Designing a nanobody against Stage III sporulation protein D

A glutamate projects from a helix of the bacterial Stage III sporulation protein D, with nonpolar and aromatic side chains close by. This surface is the target for a nanobody. Every structure here is generated by a model, and every effect on binding is predicted from those structures rather than measured.

Target sequence: MKGDPVQRAVLLGEYIVQHGATVRAAAAAFGCSKSTVHKDVSWRLRGISPTLFRQVQAILARNKAERHLRGGAATREKYSRLHHTAHPAH

Starting nanobody: QVQLVESGGGLVRPGGSLRLSCAASGSSVRMNSMGWYRQAPGKQRELVARIFLAGITLYADSVKGRFTISRDNAKNAVYLQMNSLKPEDTAVYYCNANSFSDGIVEYWGQGTQVTVSS

Structure prediction before any mutation:
């Protein structure tokens, strides 16, 4: 595993998709830096499997959006005012 | 505990074929990758082939076109069809697998000898 960046990139990609993982969580699970994860799943993985690359990027974008929503006071305000509806995408 | 059990090694003449098998037992955890490494006397262990759950395969350049890796996910098993064998393929072949059940866990088999000799 160590020292084979192609294998690491594929496993990182699969881990992120399977667990919905953040870059930080994947880095911790693999014992590598966040910078390594980012390079592996952005640059390296694209050359190995464009399909897995796109799946990973979708997960990472969703995680970023969800982190914003979970921490956002504006989202909580909108939900409270609506009472019975899901949070709108405004 | 997870055990990887290899089979299918043996003695074969140059140009011949062998099929290696490896199954994971003692675990319900799906393997995310499975593959084969080999080590000849006096040499470093090297990757031969690996297959991932996503279906991606990797091969060493020295075996491309001659070896085919496949897996059976229901059995947690991996297979290596080795065709057009050469004396330089002589080595102990080790099954290897990774799972995501508790971080990234790596498993190794005990190895099976492949000898290609006239």
């Amino acid at each position: 595993m160590k020292g084979d960046p192609v294998q690491r990139a594929v496993l990182l990609g699969e881990y992120i998709v399977q667990h919905g993982a953040t870059v930080r969580a994947a880095a911790a699970a693999f014992g590598c830096s966040k910078s390594t994860v980012h390079k592996d799943v952005s640059w390296r993985l694209r050359g190995i499997s464009p399909t897995l690359f796109r799946q990973v990027q979708a997960i990472l974008a969703r995680n970023k959006a969800e982190r914003h929503l979970r921490g956002g006071a504006a989202t909580r305000e909108k939900y409270s005012r609506l009472h019975h509806t899901a949070h709108p995408a405004h | 505990q997870v055990q990887l059990v290899e089979s299918g090694g043996g003695l074969v003449r140059p140009g011949g074929s062998l099929r290696l098998s490896c199954a994971a037992s003692g675990s319900s955890v799906r393997m995310n990758s499975m593959g084969w490494y080999r080590q000849a006397p006096g040499k470093q262990r090297e990757l031969v082939a690996r297959i991932f759950l996503a279906g991606i395969t990797l091969y060493a350049d020295s075996v491309k076109g001659r070896f085919t890796i496949s897996r059976d996910n229901a059995k947690n098993a991996v297979y290596l069809q080795m065709n057009s064998l050469k004396p330089e393929d002589t080595a102990v072949y080790y099954c290897n697998a990774n799972s995501f059940s508790d971080g990234i866990v790596e498993y190794w088999g005990q190895g099976t000898q492949v000898t290609v000799s006239s």

Numbering is sequential along each chain and follows no antibody scheme. The glutamate is target E14, which hydrogen-bonds to the backbone of L53 and A54 in the binder's CDR2 loop. From the same loop, R50, F52, I56 and L58 together cover target V6, Q7, V10, L11 and S49. In CDR3, binder N98, F100 and I104 meet the area around target L11, Y15 and F30, while N32 in CDR1 hydrogen-bonds to target Q18. Each trial starts from the best design so far and is compared with it.

Q: Trial 1 changes A to S at position 54 and D to G at position 102. Binder A54 bonds to target E14 through its backbone, and binder D102 has no steady contact. What happens?

A: Predicted affinity rises, and both substitutions are carried forward. S54 keeps the backbone bond, adds another hydrogen bond to target E14 and packs against it, while G102 makes no lasting contact. A hydroxyl suits a carboxylate, so serine is a plausible cause, though its effect is not isolated.

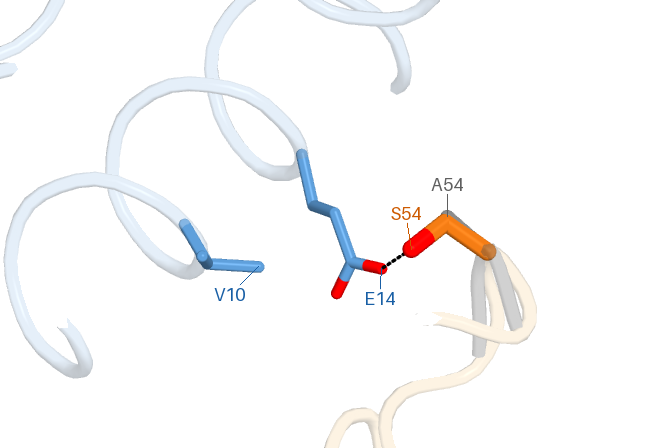
A to S at position 54, with the old side chain gray, the new one orange, and target V10 and E14 blue. Dashes in these pictures mark polar contacts in a single prediction; the text follows the consensus of the predictions, so the two can differ.

Q: Binder S54 bonds to target E14, while binder N98 only grazes target M1 and L11. How does trial 2 fare with S to T at position 54 and N to S at position 98?

A: It underperforms badly in silico. T54 keeps the same contacts with target E14, and S98 brushes only target M1. These small differences do not explain so large a loss.

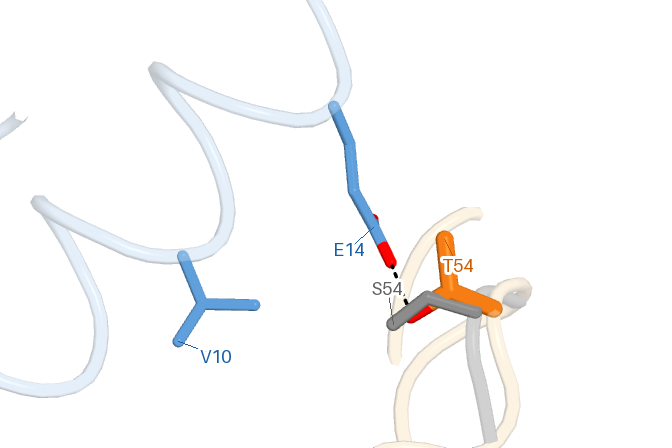
S to T at position 54, beside target V10 and E14.

Q: Trial 3 changes R to F at position 50 and I to H at position 56. The arginine hydrogen-bonds to and lies against target Q7, and the isoleucine touches target V10 and S49. What follows?

A: The modelled interface deteriorates sharply. Both new rings keep the packing, but F50 cannot form the hydrogen bond. Binder S33 and N98 bond to target Q7 instead, while binder S54 loses its backbone bond and packing with target E14. The pair may unsettle how CDR2 sits.

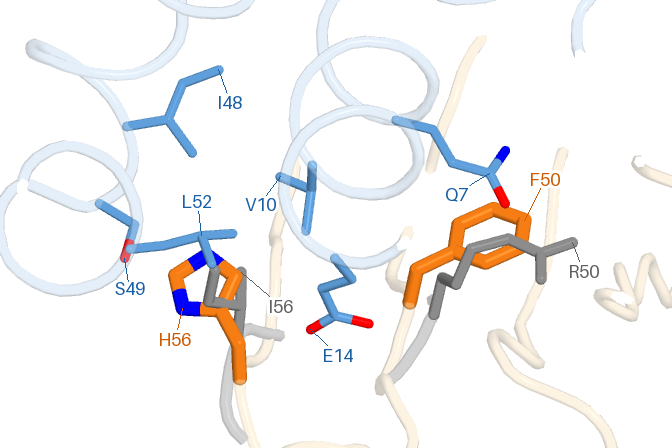
R to F at position 50 and I to H at position 56, with target Q7, V10, E14 and S49.

Q: Binder R50 bonds to target Q7, and binder G103 just reaches target A29. What comes of R to N at position 50 and G to W at position 103 in trial 4?

A: Predicted affinity falls steeply. W103 rests on target A29, and N50 touches target Q7 without a hydrogen bond, although binder N96 supplies one. Losing the arginine's reach, the glycine's flexibility or both may outweigh the added contacts.

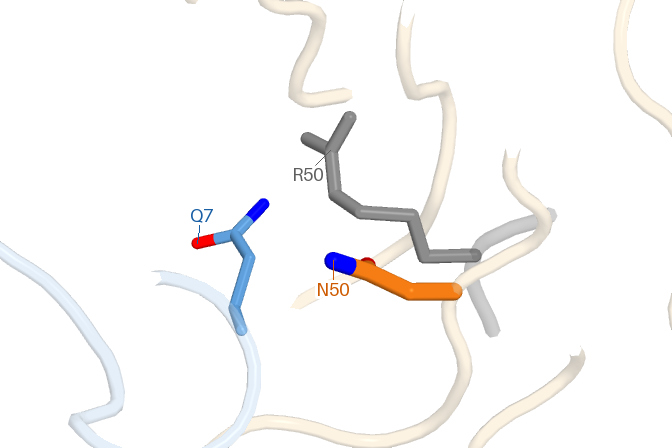
R to N at position 50, beside target Q7.

Q: Trial 5 changes F to N at position 52 and F to Y at position 100. Binder F52 covers target Q7, V10 and L11, and binder F100 sits among target L11, E14, Y15, H19 and F30. What is the effect?

A: The variant underperforms by a wide margin in silico, and the model cannot place it reliably. Both substitutions add polarity beside nonpolar target residues, which may be the cost.

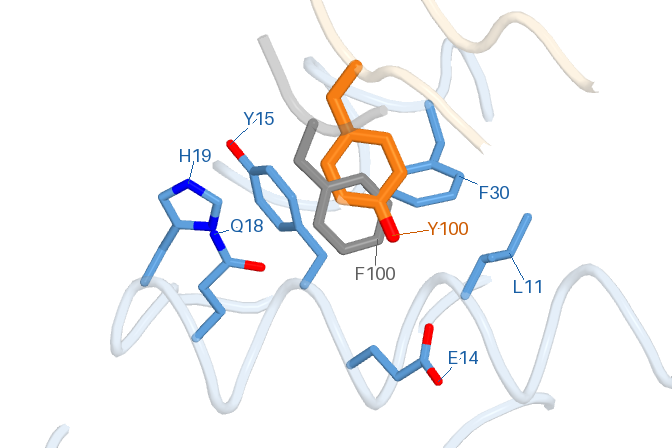
F to Y at position 100, among target L11, E14, Y15, Q18, H19 and F30.

Q: Binder I56 touches target V10 and S49. What does trial 6 show with I to V at position 56 alone?

A: The modelled interaction gets stronger, and V56 joins S54 and G102 in the best design so far. Valine stays against target V10 and no longer reaches target S49. Being one carbon smaller, it may let the loop settle more comfortably while keeping the nonpolar contact.

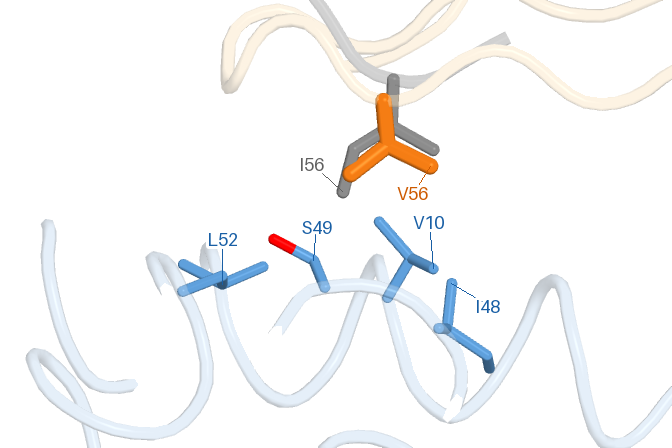
I to V at position 56, near target V10, I48, S49 and L52.

Q: Trial 7 changes R to H at position 50, where the arginine both packs against and bonds to target Q7. How does histidine compare?

A: Predicted affinity falls. H50 keeps both kinds of contact, and the binder gains packing elsewhere on target D4, Q7 and V10, so the contacts do not account for the loss. Arginine's length or positive charge may matter.

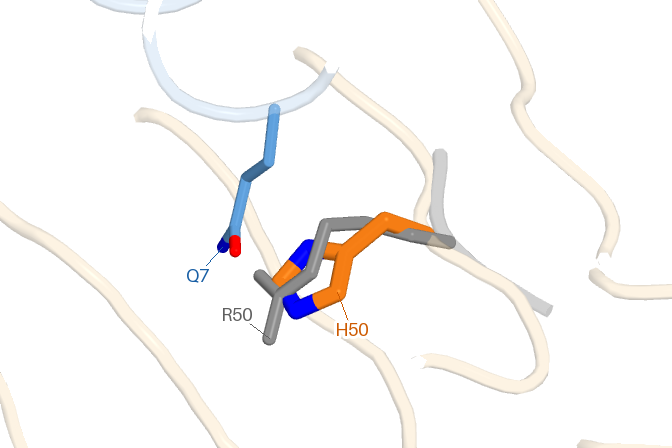
R to H at position 50, beside target Q7.

Q: Binder T57 has no steady contact, and binder I104 leans on target Y15 and F30. What happens in trial 8, with T to I at position 57 and I to P at position 104?

A: The design underperforms in silico. P104 keeps both aromatic partners and adds target A29. Binder F100 gains backbone bonds to target Q18 and H19 but stops packing against the latter. Proline may reshape CDR3 unfavorably, though position 57 could also contribute.

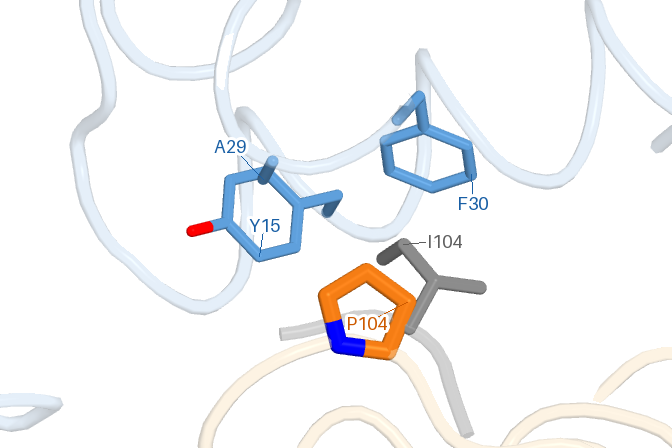
I to P at position 104 near target Y15, A29 and F30, with the old binder laid onto the new pose.

Q: Trial 9 changes F to H at position 52 and F to L at position 100. In the best design so far, the first ring touches target Q7, V10, L11 and E14, and the second touches target L11, E14, Y15, Q18, H19 and F30. What results?

A: Predicted affinity falls a long way, and no dependable pose emerges. Histidine is more polar and leucine lacks a flat face, so either may be a poor substitute for phenylalanine here.

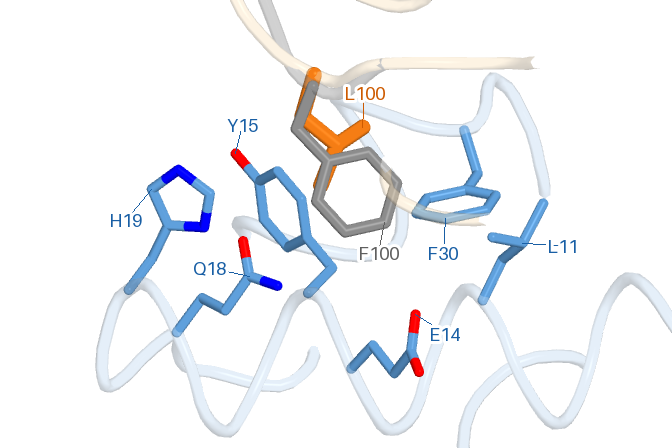
F to L at position 100, overlaid on the earlier pose near target L11, Y15, H19 and F30.

Q: Binder F52 lies across target Q7, V10, L11 and E14, and binder S54 bonds to that glutamate. How does trial 10 do with F to Y at position 52 and S to Y at position 54?

A: The modelled interaction gets much weaker. Y52 loses contact with target Q7. Y54 reaches target Q18 and keeps the backbone bond to target E14, but loses the other hydrogen bond. The larger side chains probably fit this stretch of helix less well.

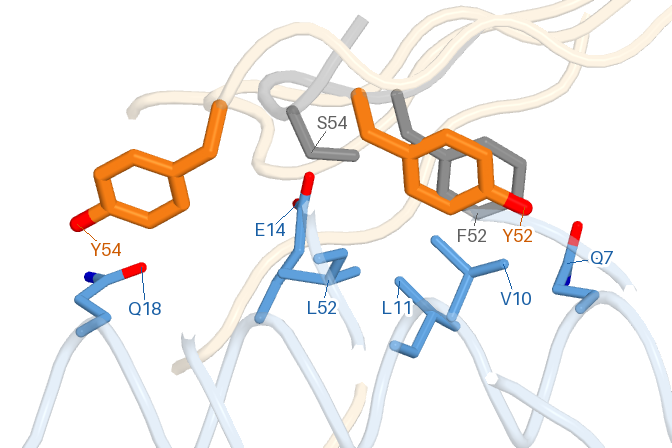
F to Y at position 52 and S to Y at position 54, with target Q7, V10, L11, E14 and Q18.

Q: Trial 11 changes only R to Y at position 50, a hydrogen-bonding partner of target Q7. What does tyrosine do there?

A: The modelled interface deteriorates greatly. Y50 rests against target Q7 but forms no hydrogen bond despite its hydroxyl. That bond probably matters, since histidine keeps it and suffers a smaller loss.

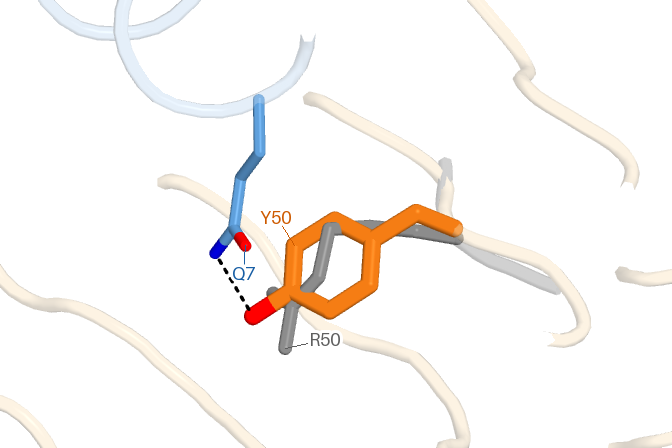
R to Y at position 50, beside target Q7.

Q: Binder F100 nestles among target L11, E14, Y15, Q18, H19 and F30. What follows from F to R at position 100 in trial 12?

A: This single substitution underperforms severely in silico, leaving the binder's placement uncertain. Although target E14 offers an opposite charge, the surrounding leucine and aromatic rings appear to favor a nonpolar ring.

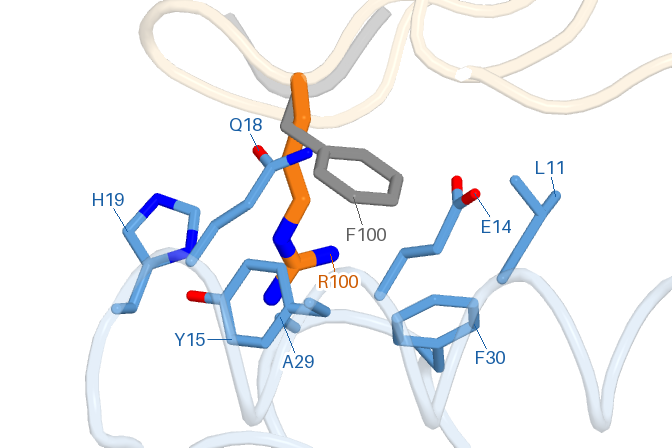
F to R at position 100, overlaid on the earlier pose near target L11, E14, Y15 and F30.

Q: Trial 13 changes L to V at position 53 and S to N at position 54. Both old residues bond to target E14 through the backbone, and the serine also uses its side chain. What is the outcome?

A: Predicted affinity falls sharply, with no trustworthy pose to inspect. Valine's branching near the backbone or asparagine's larger side chain might disturb the turn that holds the glutamate.

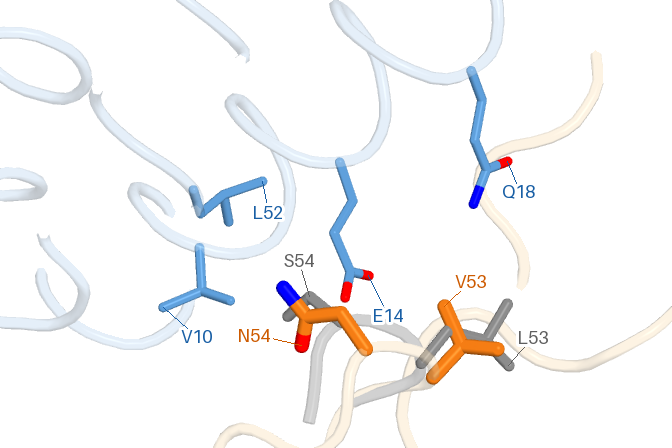
L to V at position 53 and S to N at position 54, overlaid on the earlier pose near target V10, E14 and Q18.

Q: Binder N98 touches target L11, and binder F100 spans the patch around target Y15 and F30. What happens in trial 14, with N to T at position 98 and F to N at position 100?

A: The modelled interaction gets far weaker, and the pose shifts. T98 only skims target L11, N100 retains only target F30, and binder N32 loses its bond to target Q18. Asparagine is probably too small and polar to replace the ring, though T98 may share the blame.

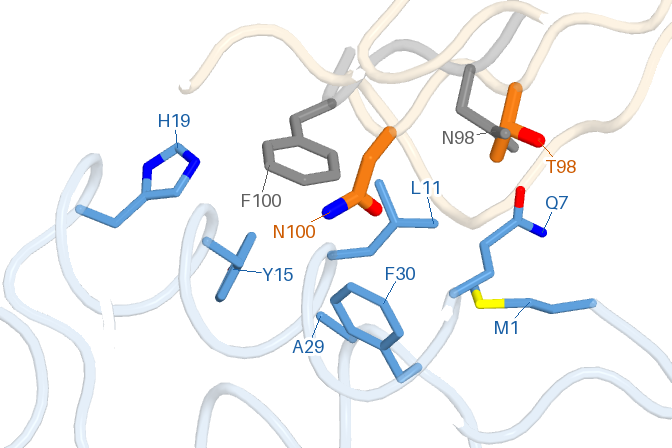
N to T at position 98 and F to N at position 100, with target L11, Y15, H19 and F30.

Q: Trial 15 changes V to I at position 56 and N to L at position 98. The valine touches target V10, and the asparagine touches target L11. How does the pair fare?

A: It underperforms heavily in silico. I56 reaches target V10, S49 and L52, and L98 stays on target L11, but binder L53 loses its backbone bond to target E14. Extra bulk may displace CDR2. Trial 6 suggests that isoleucine carries some of the cost.

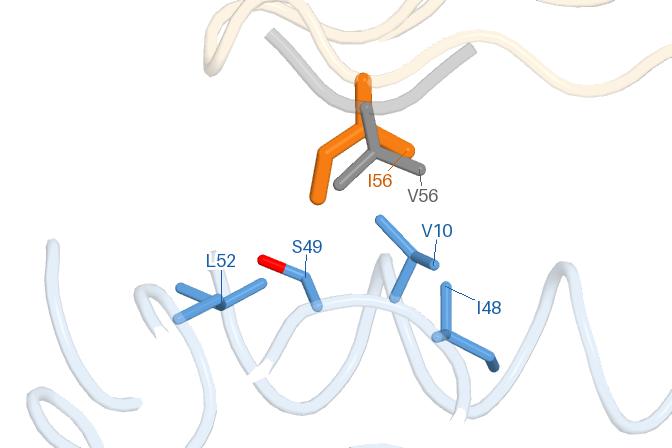
V to I at position 56, near target V10, I48, S49 and L52.

Q: Binder F52 and V56 both touch target V10, and the ring also meets target Q7, L11 and E14. What does trial 16 yield with F to H at position 52 and V to S at position 56?

A: Predicted affinity falls greatly, and the model finds no convincing arrangement. Both replacements are more polar, so they may cover target V10 poorly.

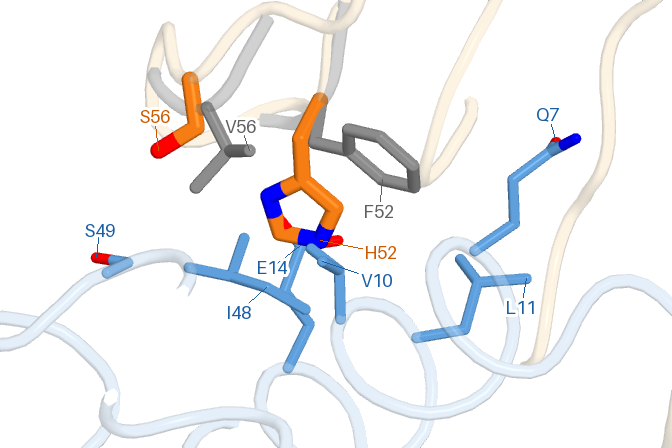
F to H at position 52 and V to S at position 56, overlaid on the earlier pose near target Q7, V10, L11 and E14.

Q: Trial 17 changes F to N at position 100 and I to E at position 104. Both old side chains press against target Y15 and F30. What is the result?

A: The modelled interface deteriorates drastically, and the binder adopts a different pose. N100 now touches target V6, while E104 has no steady partner. Removing both nonpolar side chains probably releases CDR3 from the aromatic patch.

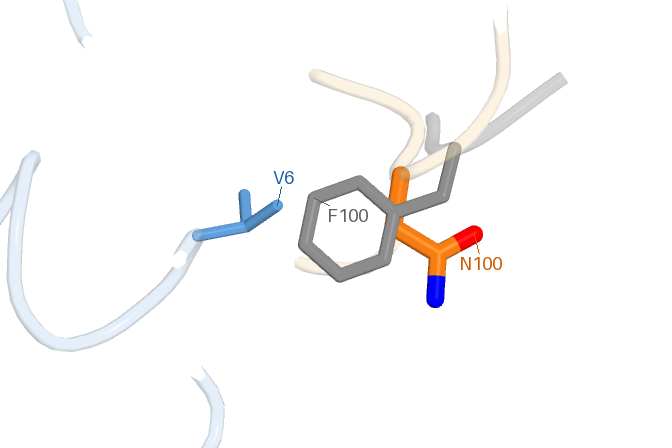
F to N at position 100 near target V6, with the old binder laid onto the new pose.

Q: Binder F100 covers the patch around target L11, Y15 and F30, while binder G102 makes no lasting contact. How does trial 18 do with F to L at position 100 and G to D at position 102?

A: The variant underperforms greatly in silico and cannot be positioned with confidence. The starting design holds a pose with D102, so leucine is the likelier cause. Nonpolar character alone may not be enough at position 100.

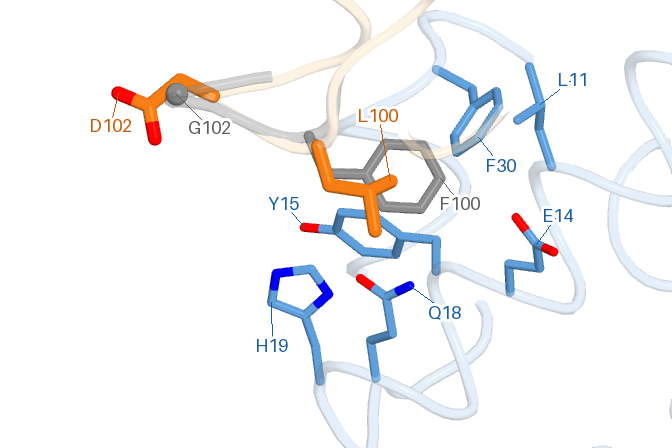
F to L at position 100 and G to D at position 102, overlaid on the earlier pose near target L11, Y15, H19 and F30.

Q: Trial 19 changes F to G at position 52 and S to E at position 54. The ring covers target Q7, V10, L11 and E14, and the serine bonds to target E14. What happens?

A: Predicted affinity falls steeply, and the pose is unresolved. Glycine removes the packing surface, and the new glutamate would put a negative charge beside target E14. Either could explain the loss.

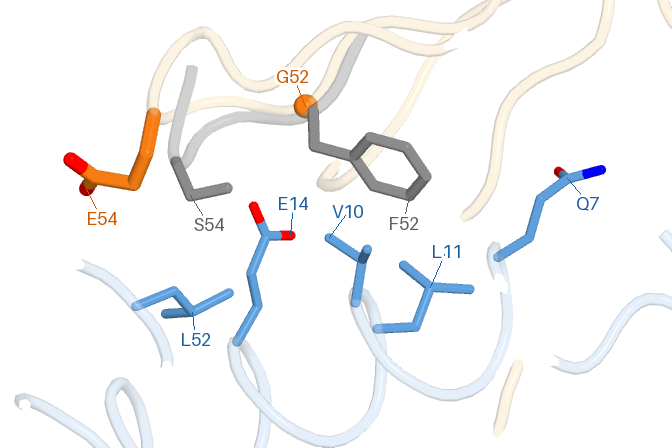
F to G at position 52 and S to E at position 54, overlaid on the earlier pose near target Q7, V10, L11 and E14.

The overall best design comes from trial 6 and carries A to S at position 54, I to V at position 56 and D to G at position 102. It far outperforms the starting nanobody in silico, and its interface is predicted with confidence.

Final nanobody: QVQLVESGGGLVRPGGSLRLSCAASGSSVRMNSMGWYRQAPGKQRELVARIFLSGVTLYADSVKGRFTISRDNAKNAVYLQMNSLKPEDTAVYYCNANSFSGGIVEYWGQGTQVTVSS

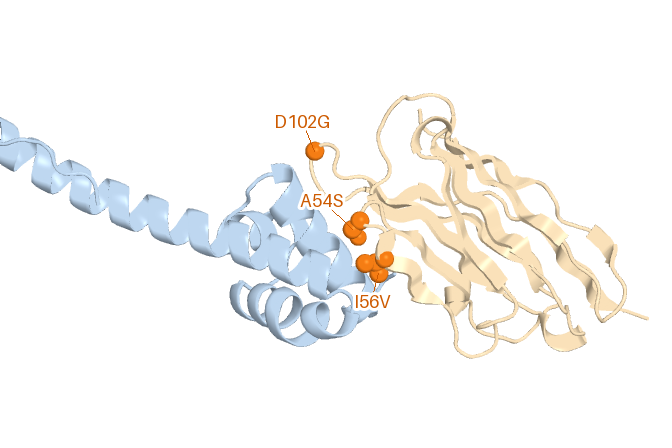
The whole final complex, with the target pale blue, the binder pale orange, and side chains that differ from the start as orange spheres.

For this target, the predictions favor phenylalanine at binder positions 52 and 100, the first over target V10 and L11 and the second among target L11, Y15, H19 and F30. Every variant that replaces either ring has much lower predicted affinity, although only position 100 is tested alone. Beside the rings, the predictions favor a compact valine at position 56 against target V10, and the best design retains binder I104 against target Y15 and F30 and binder N98 against target L11.

Polar contacts frame this nonpolar core. Target E14 takes hydrogen bonds from the backbone at binder positions 53 and 54 and from the small hydroxyl side chain of S54, while target Q18 pairs with binder N32. Target Q7 is best served by a long, hydrogen-bonding arginine at position 50, supported by binder Y37, L47 and L58. The predictions argue against rings at position 50 and polar or charged residues at position 100. Less certainly, because those substitutions come in pairs, they also disfavor bulk or negative charge at position 54 and replacements at positions 98 and 104.